The target is a CopY/TcrY family copper transport repressor from Eubacteriales.

Target sequence: MEVVCMKNIRIAEAELPIMKLLWEQGELTSTEILSGLSGNNSTLKTFLKRLVEKGAVETEEIKTRTFRYRAAVTQEEYINQERKGFLDRVFDGSARNMLLNFVKEEKLTRKDIKDLLDLIEKEG

Starting antibody Fv, numbered sequentially along each chain: VH: QVQLQQPGADLVRPGVSVKLSCKASGYTFTKYKMNWVKQRPGQGLEWIGMINPKNGVIRLSQKFKDKATLTVDKSSSTAYMQLSSPTSEDSAVYYCARSKFFKDYFDYWGQGTLVTVSA VL: DIVLTQSPASLTVSLGQRATISCRASKSLSNRHGNYLEWYQQKPGQPPKLLIYRASNLESGIPARFSGSGSRTDFTLTINPVEADDVATYYCQQSLSLPLTFGGGTKLEIK

Backbone model:
Amino acid sequence: MEVVCMKNIRIAEAELPIMKLLWEQGELTSTEILSGLSGNNSTLKTFLKRLVEKGAVETEEIKTRTFRYRAAVTQEEYINQERKGFLDRVFDGSARNMLLNFVKEEKLTRKDIKDLLDLIEKEG
Amino acid sequence: QVQLQQPGADLVRPGVSVKLSCKASGYTFTKYKMNWVKQRPGQGLEWIGMINPKNGVIRLSQKFKDKATLTVDKSSSTAYMQLSSPTSEDSAVYYCARSKFFKDYFDYWGQGTLVTVSA
Amino acid sequence: DIVLTQSPASLTVSLGQRATISCRASKSLSNRHGNYLEWYQQKPGQPPKLLIYRASNLESGIPARFSGSGSRTDFTLTINPVEADDVATYYCQQSLSLPLTFGGGTKLEIK
Repeated sequence: MEVVCMKNIRIAEAELPIMKLLWEQGELTSTEILSGLSGNNSTLKTFLKRLVEKGAVETEEIKTRTFRYRAAVTQEEYINQERKGFLDRVFDGSARNMLLNFVKEEKLTRKDIKDLLDLIEKEG
Repeated sequence: QVQLQQPGADLVRPGVSVKLSCKASGYTFTKYKMNWVKQRPGQGLEWIGMINPKNGVIRLSQKFKDKATLTVDKSSSTAYMQLSSPTSEDSAVYYCARSKFFKDYFDYWGQGTLVTVSA
Repeated sequence: DIVLTQSPASLTVSLGQRATISCRASKSLSNRHGNYLEWYQQKPGQPPKLLIYRASNLESGIPARFSGSGSRTDFTLTINPVEADDVATYYCQQSLSLPLTFGGGTKLEIK
């Protein structure tokens, strides 16, 4: 990505459904968000407020007491941040060791390895 | 009413960091993002990055990640951009410009600061 | 990064005529919420000034002879009629995604 977020924005597991909805559907009103997710409305509003306060979501008042929301952190940025954090924490930053672990745990088949090799050869 | 005040010029020696200021007035400082835009002489416009004055979140173009540092002082409604290790490639006019949250376009601009990095 | 290509690079028109400036994006700037393309005017020695936001909305205080149109990847700024005060460079900007990017500019001159 061509943009760096200079502040670590942590998205809690409980907050992630809101982010996934916004990534999938774009800008939504609070009513649309609440109707698109299961759970207690008061709890969801609290999560939405936290996401706005930490900068993961932006909001705009479109008319009196009616707000719309959008993700300010892209799904790609979130995935890259989570992937890097997991790799660093569990495999000491070694992608090779992570792949070897998956092979040893039979999480990758011969076909998977061939598909990965083909992909690498196409990336010139 | 809305004004973004910038010093007109700054002469800088190579390698000596410079901190550019942008004093905002006429609006609630924390309700808008502050952006920085570079314009080399006779050239177009290049977005550097933005800062949310309320929570300090910064979004910075990858090209400028090791060059520009954005800060704010809420008590004086002033945004700052520091240029580290300036070279001749950093000689340009630098604008501050505000944007509304959700609307990533610039309704008010400062007059710009001409930074000249001498050889 | 979304690349914006403006044409022409420069344009000379007579007073009272129509000027048309094009901006083409490397990717669609449209979604169900609008067209994320802005137009700015910059006179020598001055900062840019916002003319048009979201492709076709006239900014407050800008004369009605400025208008914007277009969608997806093709956008147009129209100045009709052109007046002497319009001598400037005009830039488009996309506001859809970061990093925010600008077109290369179009210089308007009057004979």

All structures and effects on binding described here are computed predictions, not laboratory measurements.

Relative to the starting design, heavy-chain F102Y seems to strongly disfavor complex formation in the prediction. This CDR-H3 phenylalanine lies against target E27 and two strands, E58 to E60 and R68 to R70. With tyrosine, no reliable binding mode emerges, which suggests the site cannot fit or satisfy an extra hydroxyl.

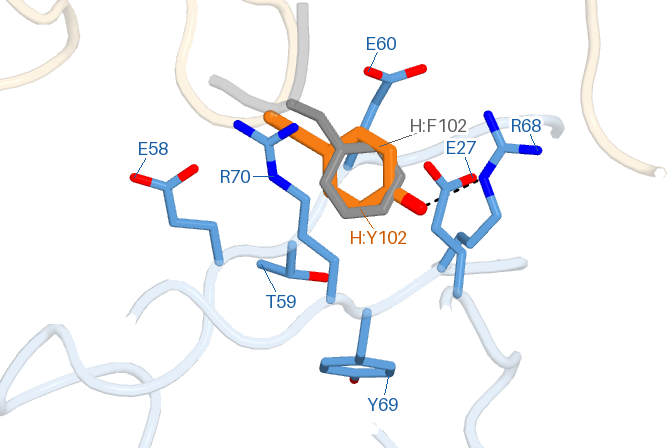
Heavy-chain F102Y (old side chain gray, new orange) with target E27, E58 to E60 and R68 to R70 (blue). In every panel, a dashed line is a polar contact in that particular model; the text goes by what most predictions agree on, which may be fewer bonds.

Introducing heavy-chain I58V is predicted to leave binding about intact. Either CDR-H2 residue touches target M6 and pairs with its backbone, so the extra methyl group looks dispensable. A few hydrogen bonds elsewhere drop out, and the start remains the running best.

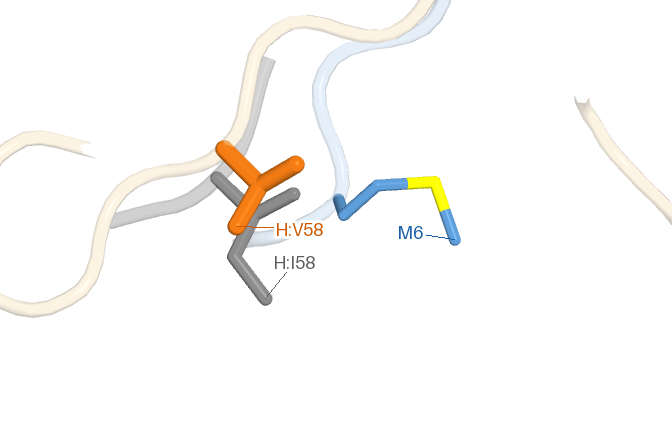
Heavy-chain I58V beside target M6.

Heavy-chain R59S+F102Y with light-chain L98A probably impairs binding severely, going by the model, which cannot settle on a complex. Serine cannot reproduce the arginine's salt bridge to target E77, and alanine shortens a contact with target V3. Still, F102Y alone could account for the loss.

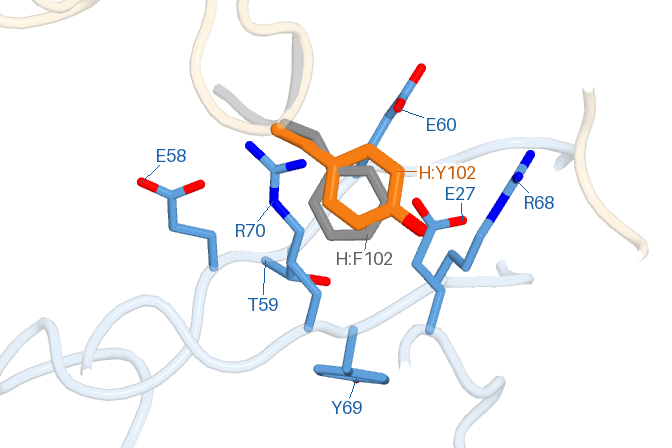
Heavy-chain F102Y among target E27, E58 to E60 and R68 to R70.

As modelled, heavy-chain I58Q with light-chain H33F likely makes the binder neither tighter nor looser. In CDR-L1, F33 trades hydrogen bonds to target E27 for broader packing on E27, T29 and R68. Meanwhile, heavy-chain Q58 and L60 lose their backbone pairing with target M6 and V4. Gains and losses may cancel, and the mutant is set aside.

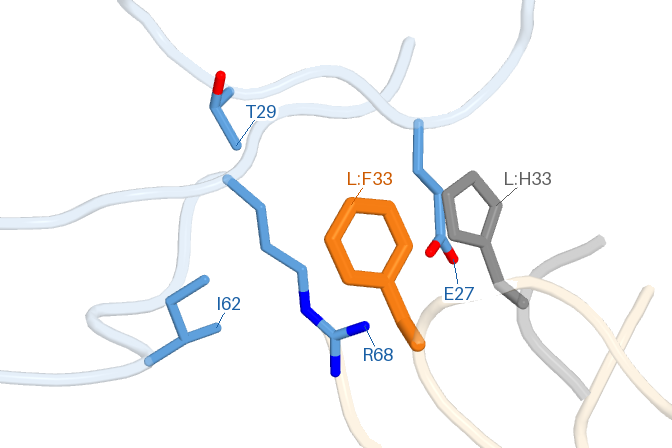
Light-chain H33F with target E27, T29, I62 and R68.

If I had to sum up the prediction for heavy-chain F102P in a word, it'd be worse. Proline removes the aromatic ring and constrains a backbone that hydrogen-bonds to target E58. Either could matter, but there is no dependable structure to inspect.

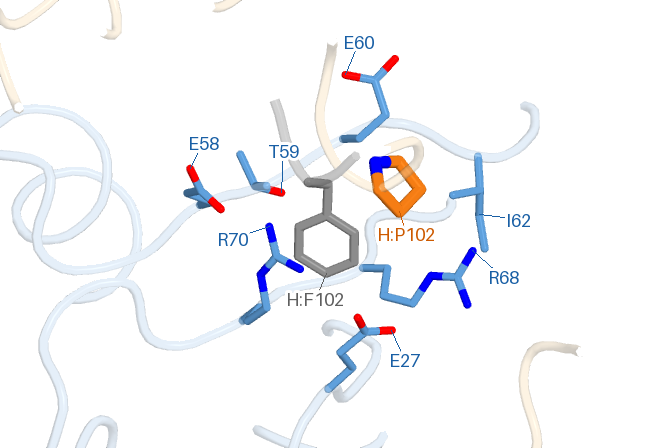
Heavy-chain F102P near target E27, E58 to E60, I62, R68 and R70.

The sequence containing heavy-chain V57Y and light-chain H33F is predicted to bind more tightly, and becomes the running best. Where valine touches only target I9, tyrosine also reaches V4, M6 and V73 and hydrogen-bonds to E77 and the A72 backbone. Light-chain F33 covers target E27, T29, I62 and R68. The binder shifts, breaking the pairing of heavy-chain I58 with target M6. I suspect the tyrosine's reach helps, though neither mutation is isolated here.

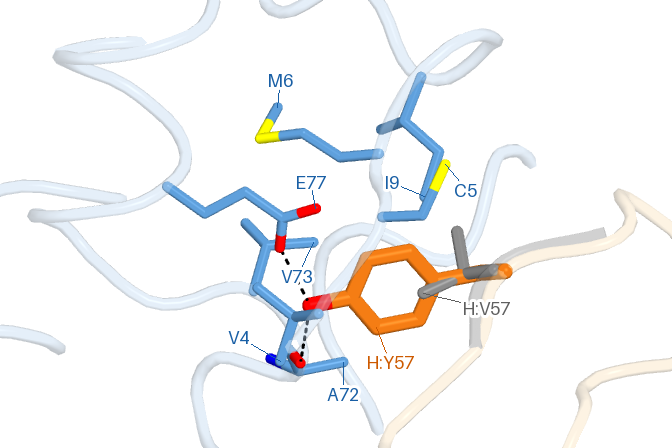
Heavy-chain V57Y, poses superimposed, with target V4 to M6, I9, A72, V73 and E77.

Relative to the running best, heavy-chain K103Q with light-chain R32I+P99A seems to sharply disfavor the modelled complex, leaving no convincing pose. Heavy-chain K103 and light-chain R32 form salt bridges with target E60 and E32 respectively, while light-chain P99 has no stable contact. Removing positive charge from this acidic patch is the likelier cause.

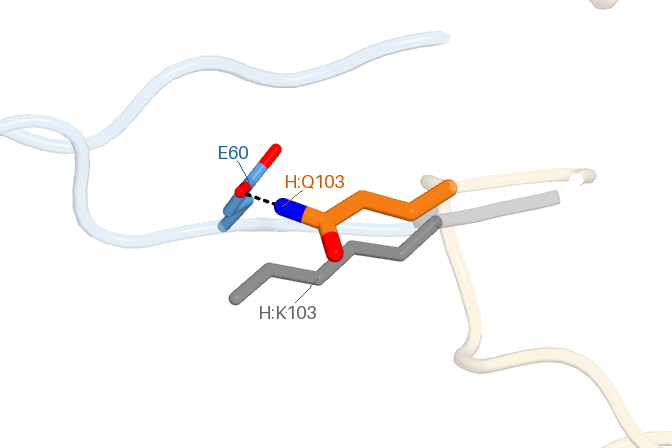
Heavy-chain K103Q beside target E60.

Introducing heavy-chain R59Y with light-chain R32N is expected to lower binding. The tyrosine rests on target T74 and E77, where arginine only grazes A72 and T74, but neighboring heavy-chain Y57 loses its packing on E77. The asparagine gives up the bonds to target E32 and the E27 backbone. Those losses may outweigh the new packing.

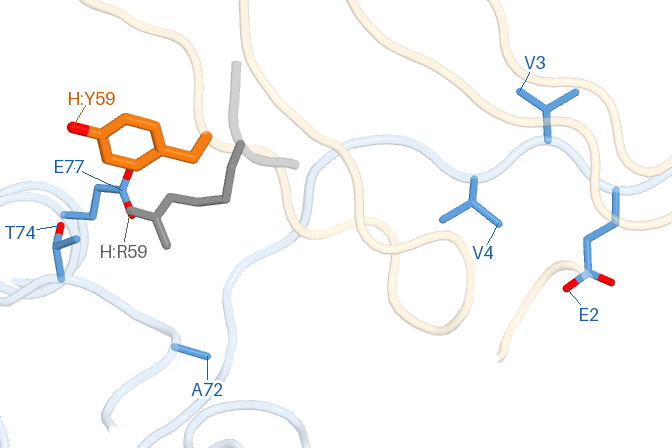
Heavy-chain R59Y with target E2 to V4, A72, T74 and E77.

Heavy-chain I58Q+R59K with light-chain L96K probably improves binding, according to the model, and all three carry forward. Heavy-chain Q58, L60 and Q62 now pair backbone to backbone with target M6, V4 and E2. Heavy-chain K59 touches target C5 and hydrogen-bonds to the A72 backbone, while light-chain 96 makes no lasting contact before or after. Restored pairing is a plausible explanation, but it seems to depend on context, since the earlier I58Q mutant loses such bonds.

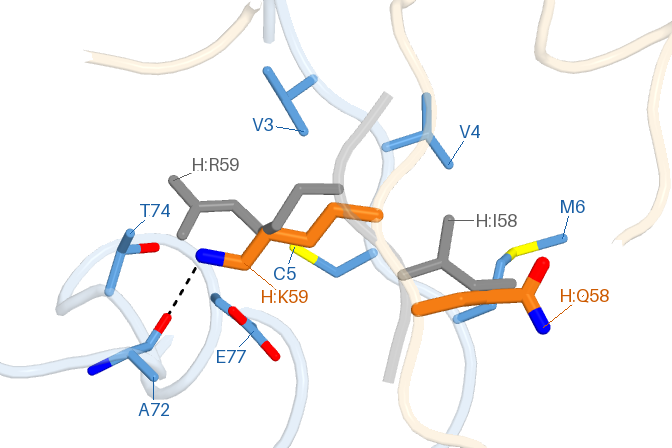
Heavy-chain I58Q+R59K with target V3 to M6, A72, T74 and E77.

Heavy-chain N55D+Y57F with light-chain Y36F likely makes a far looser binder, with no trustworthy predicted pose. The phenylalanines lack the hydroxyls that link heavy-chain Y57 to target E77 and light-chain Y36 to target E27 and R68. Aspartate likewise cannot donate the asparagine's hydrogen bond to the target K54 backbone. Any of these could be responsible.

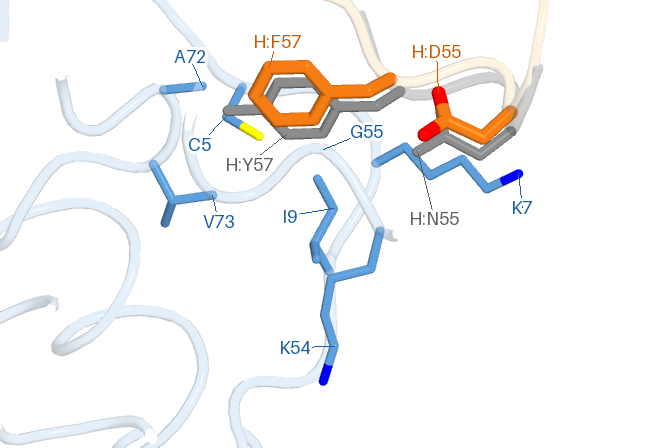
Heavy-chain N55D+Y57F near target C5, K7, I9, K54, G55, A72 and V73.

My short verdict on heavy-chain Y57I+F102P, as predicted, is much worse. The mutant gives up both the hydrogen bond to target E77 and the ring spanning the target's strands, and the model cannot place it with confidence.

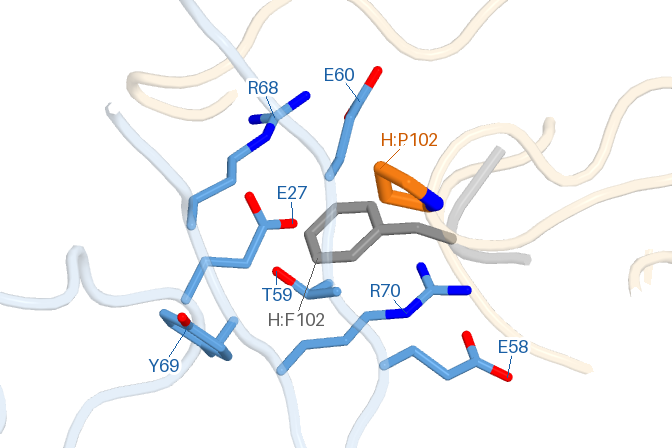
Heavy-chain F102P, poses superimposed, with target E27, E58 to E60 and R68 to R70.

The sequence containing heavy-chain K31S is computed to bind about as tightly as the running best, and is not kept. Neither residue at this CDR-H1 position makes a steady contact, which fits the result.

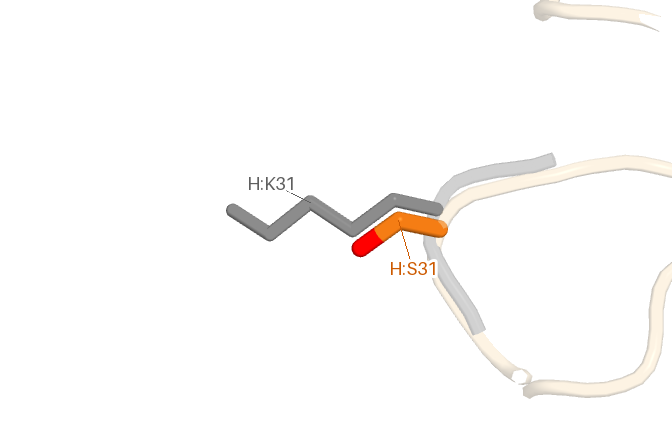
Heavy-chain K31S, with no target residue near enough to draw.

Against the running best, heavy-chain F102R+D104E with light-chain Y36M appears to greatly disfavor predicted complex formation, and its pose is uncertain. Arginine would bring positive charge beside target R68 and R70, glutamate lengthens the salt-bridge partner of R70, and methionine cannot replace the tyrosine's hydrogen bonds. Their effects can't be separated.

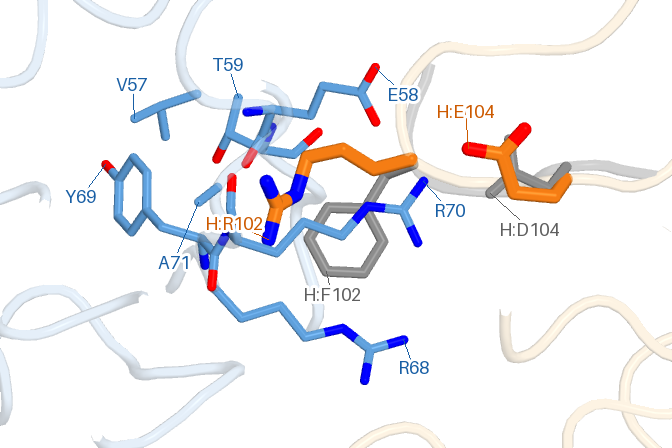
Heavy-chain F102R+D104E, poses superimposed, with target V57 to T59 and R68 to A71.

Introducing heavy-chain Y57F+F102P is predicted to lower binding greatly, again without a credible complex. Keeping a ring at heavy-chain 57 does not offset the proline, and losing the hydroxyl that reaches target E77 may add to the damage.

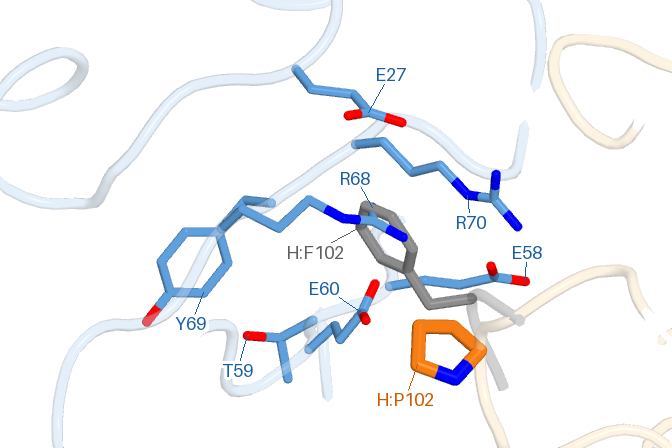
Heavy-chain F102P with target E27, E58 to E60 and R68 to R70.

Heavy-chain Y57N probably impairs binding, by the model's account. Asparagine still touches target I9 but neither packs against nor hydrogen-bonds to E77, and heavy-chain K54 loses its bond to the target E53 backbone. This single mutation suggests that polarity is not enough without tyrosine's size and reach.

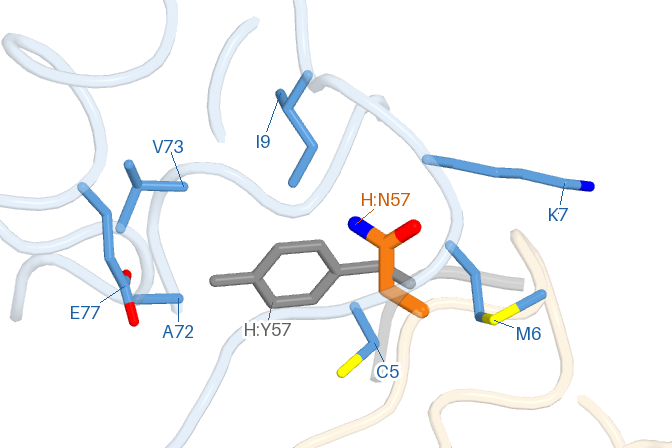
Heavy-chain Y57N with target C5 to K7, I9, A72, V73 and E77.

Light-chain G34S likely makes a tighter binder than the running best in the prediction, and is kept. Glycine has no persistent contact, whereas serine hydrogen-bonds to target R68, already held by light-chain F33 and Y36. That bond plausibly explains the gain. Heavy-chain Y57 loses its packing on target E77 but keeps the hydrogen bond.

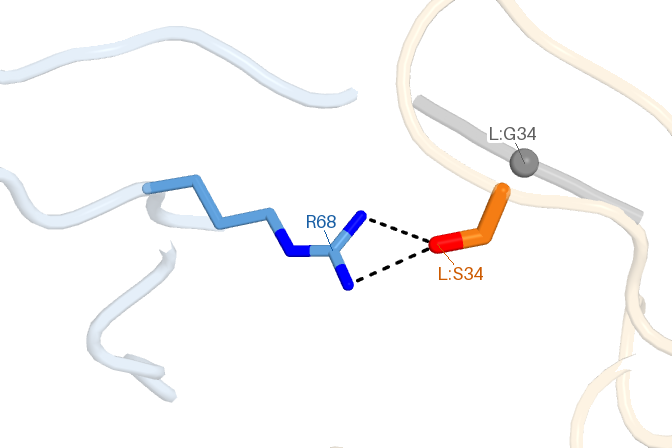
Light-chain G34S beside target R68.

The overall best carries heavy-chain V57Y+I58Q+R59K and light-chain H33F+G34S+L96K. It is predicted to bind far better than the start, with a confidently modelled interface.

Final sequence: VH: QVQLQQPGADLVRPGVSVKLSCKASGYTFTKYKMNWVKQRPGQGLEWIGMINPKNGYQKLSQKFKDKATLTVDKSSSTAYMQLSSPTSEDSAVYYCARSKFFKDYFDYWGQGTLVTVSA VL: DIVLTQSPASLTVSLGQRATISCRASKSLSNRFSNYLEWYQQKPGQPPKLLIYRASNLESGIPARFSGSGSRTDFTLTINPVEADDVATYYCQQSKSLPLTFGGGTKLEIK

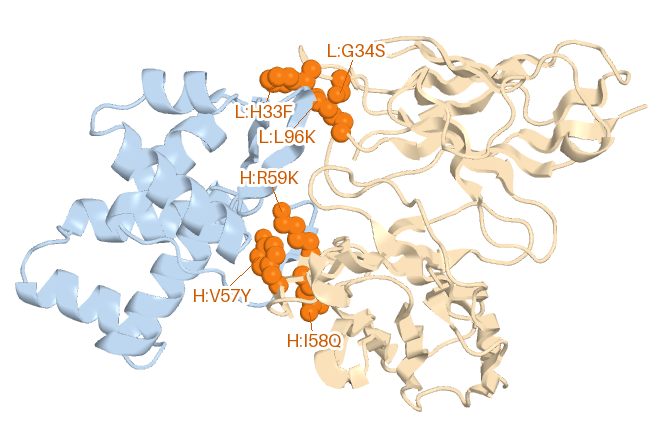
The final complex, with the target pale blue, the binder pale orange and side chains changed from the start as orange spheres.

For this target, the predictions favor aromatic anchors surrounded by polar contacts. On the heavy chain, that means phenylalanine at 102 across the target's strands and tyrosine at 57 reaching from target I9 to E77. The best design also pairs the backbone of heavy-chain 58, 60 and 62 with the target's N-terminal segment, though several side chains are tolerated at 58. On the light chain, the favored arrangement surrounds target E27 and R68 with a ring at 33, serine at 34 and tyrosine at 36.

The predictions also favor keeping complementary charges, although the evidence comes from combined mutants: heavy-chain K59, K103 and D104 face target E77, E60 and R70 respectively, and light-chain R32 faces target E32. They argue against replacing heavy-chain F102, even with tyrosine, and against shortening heavy-chain Y57. With less certainty, they discourage removing the interface tyrosines' hydroxyls or neutralizing light-chain R32.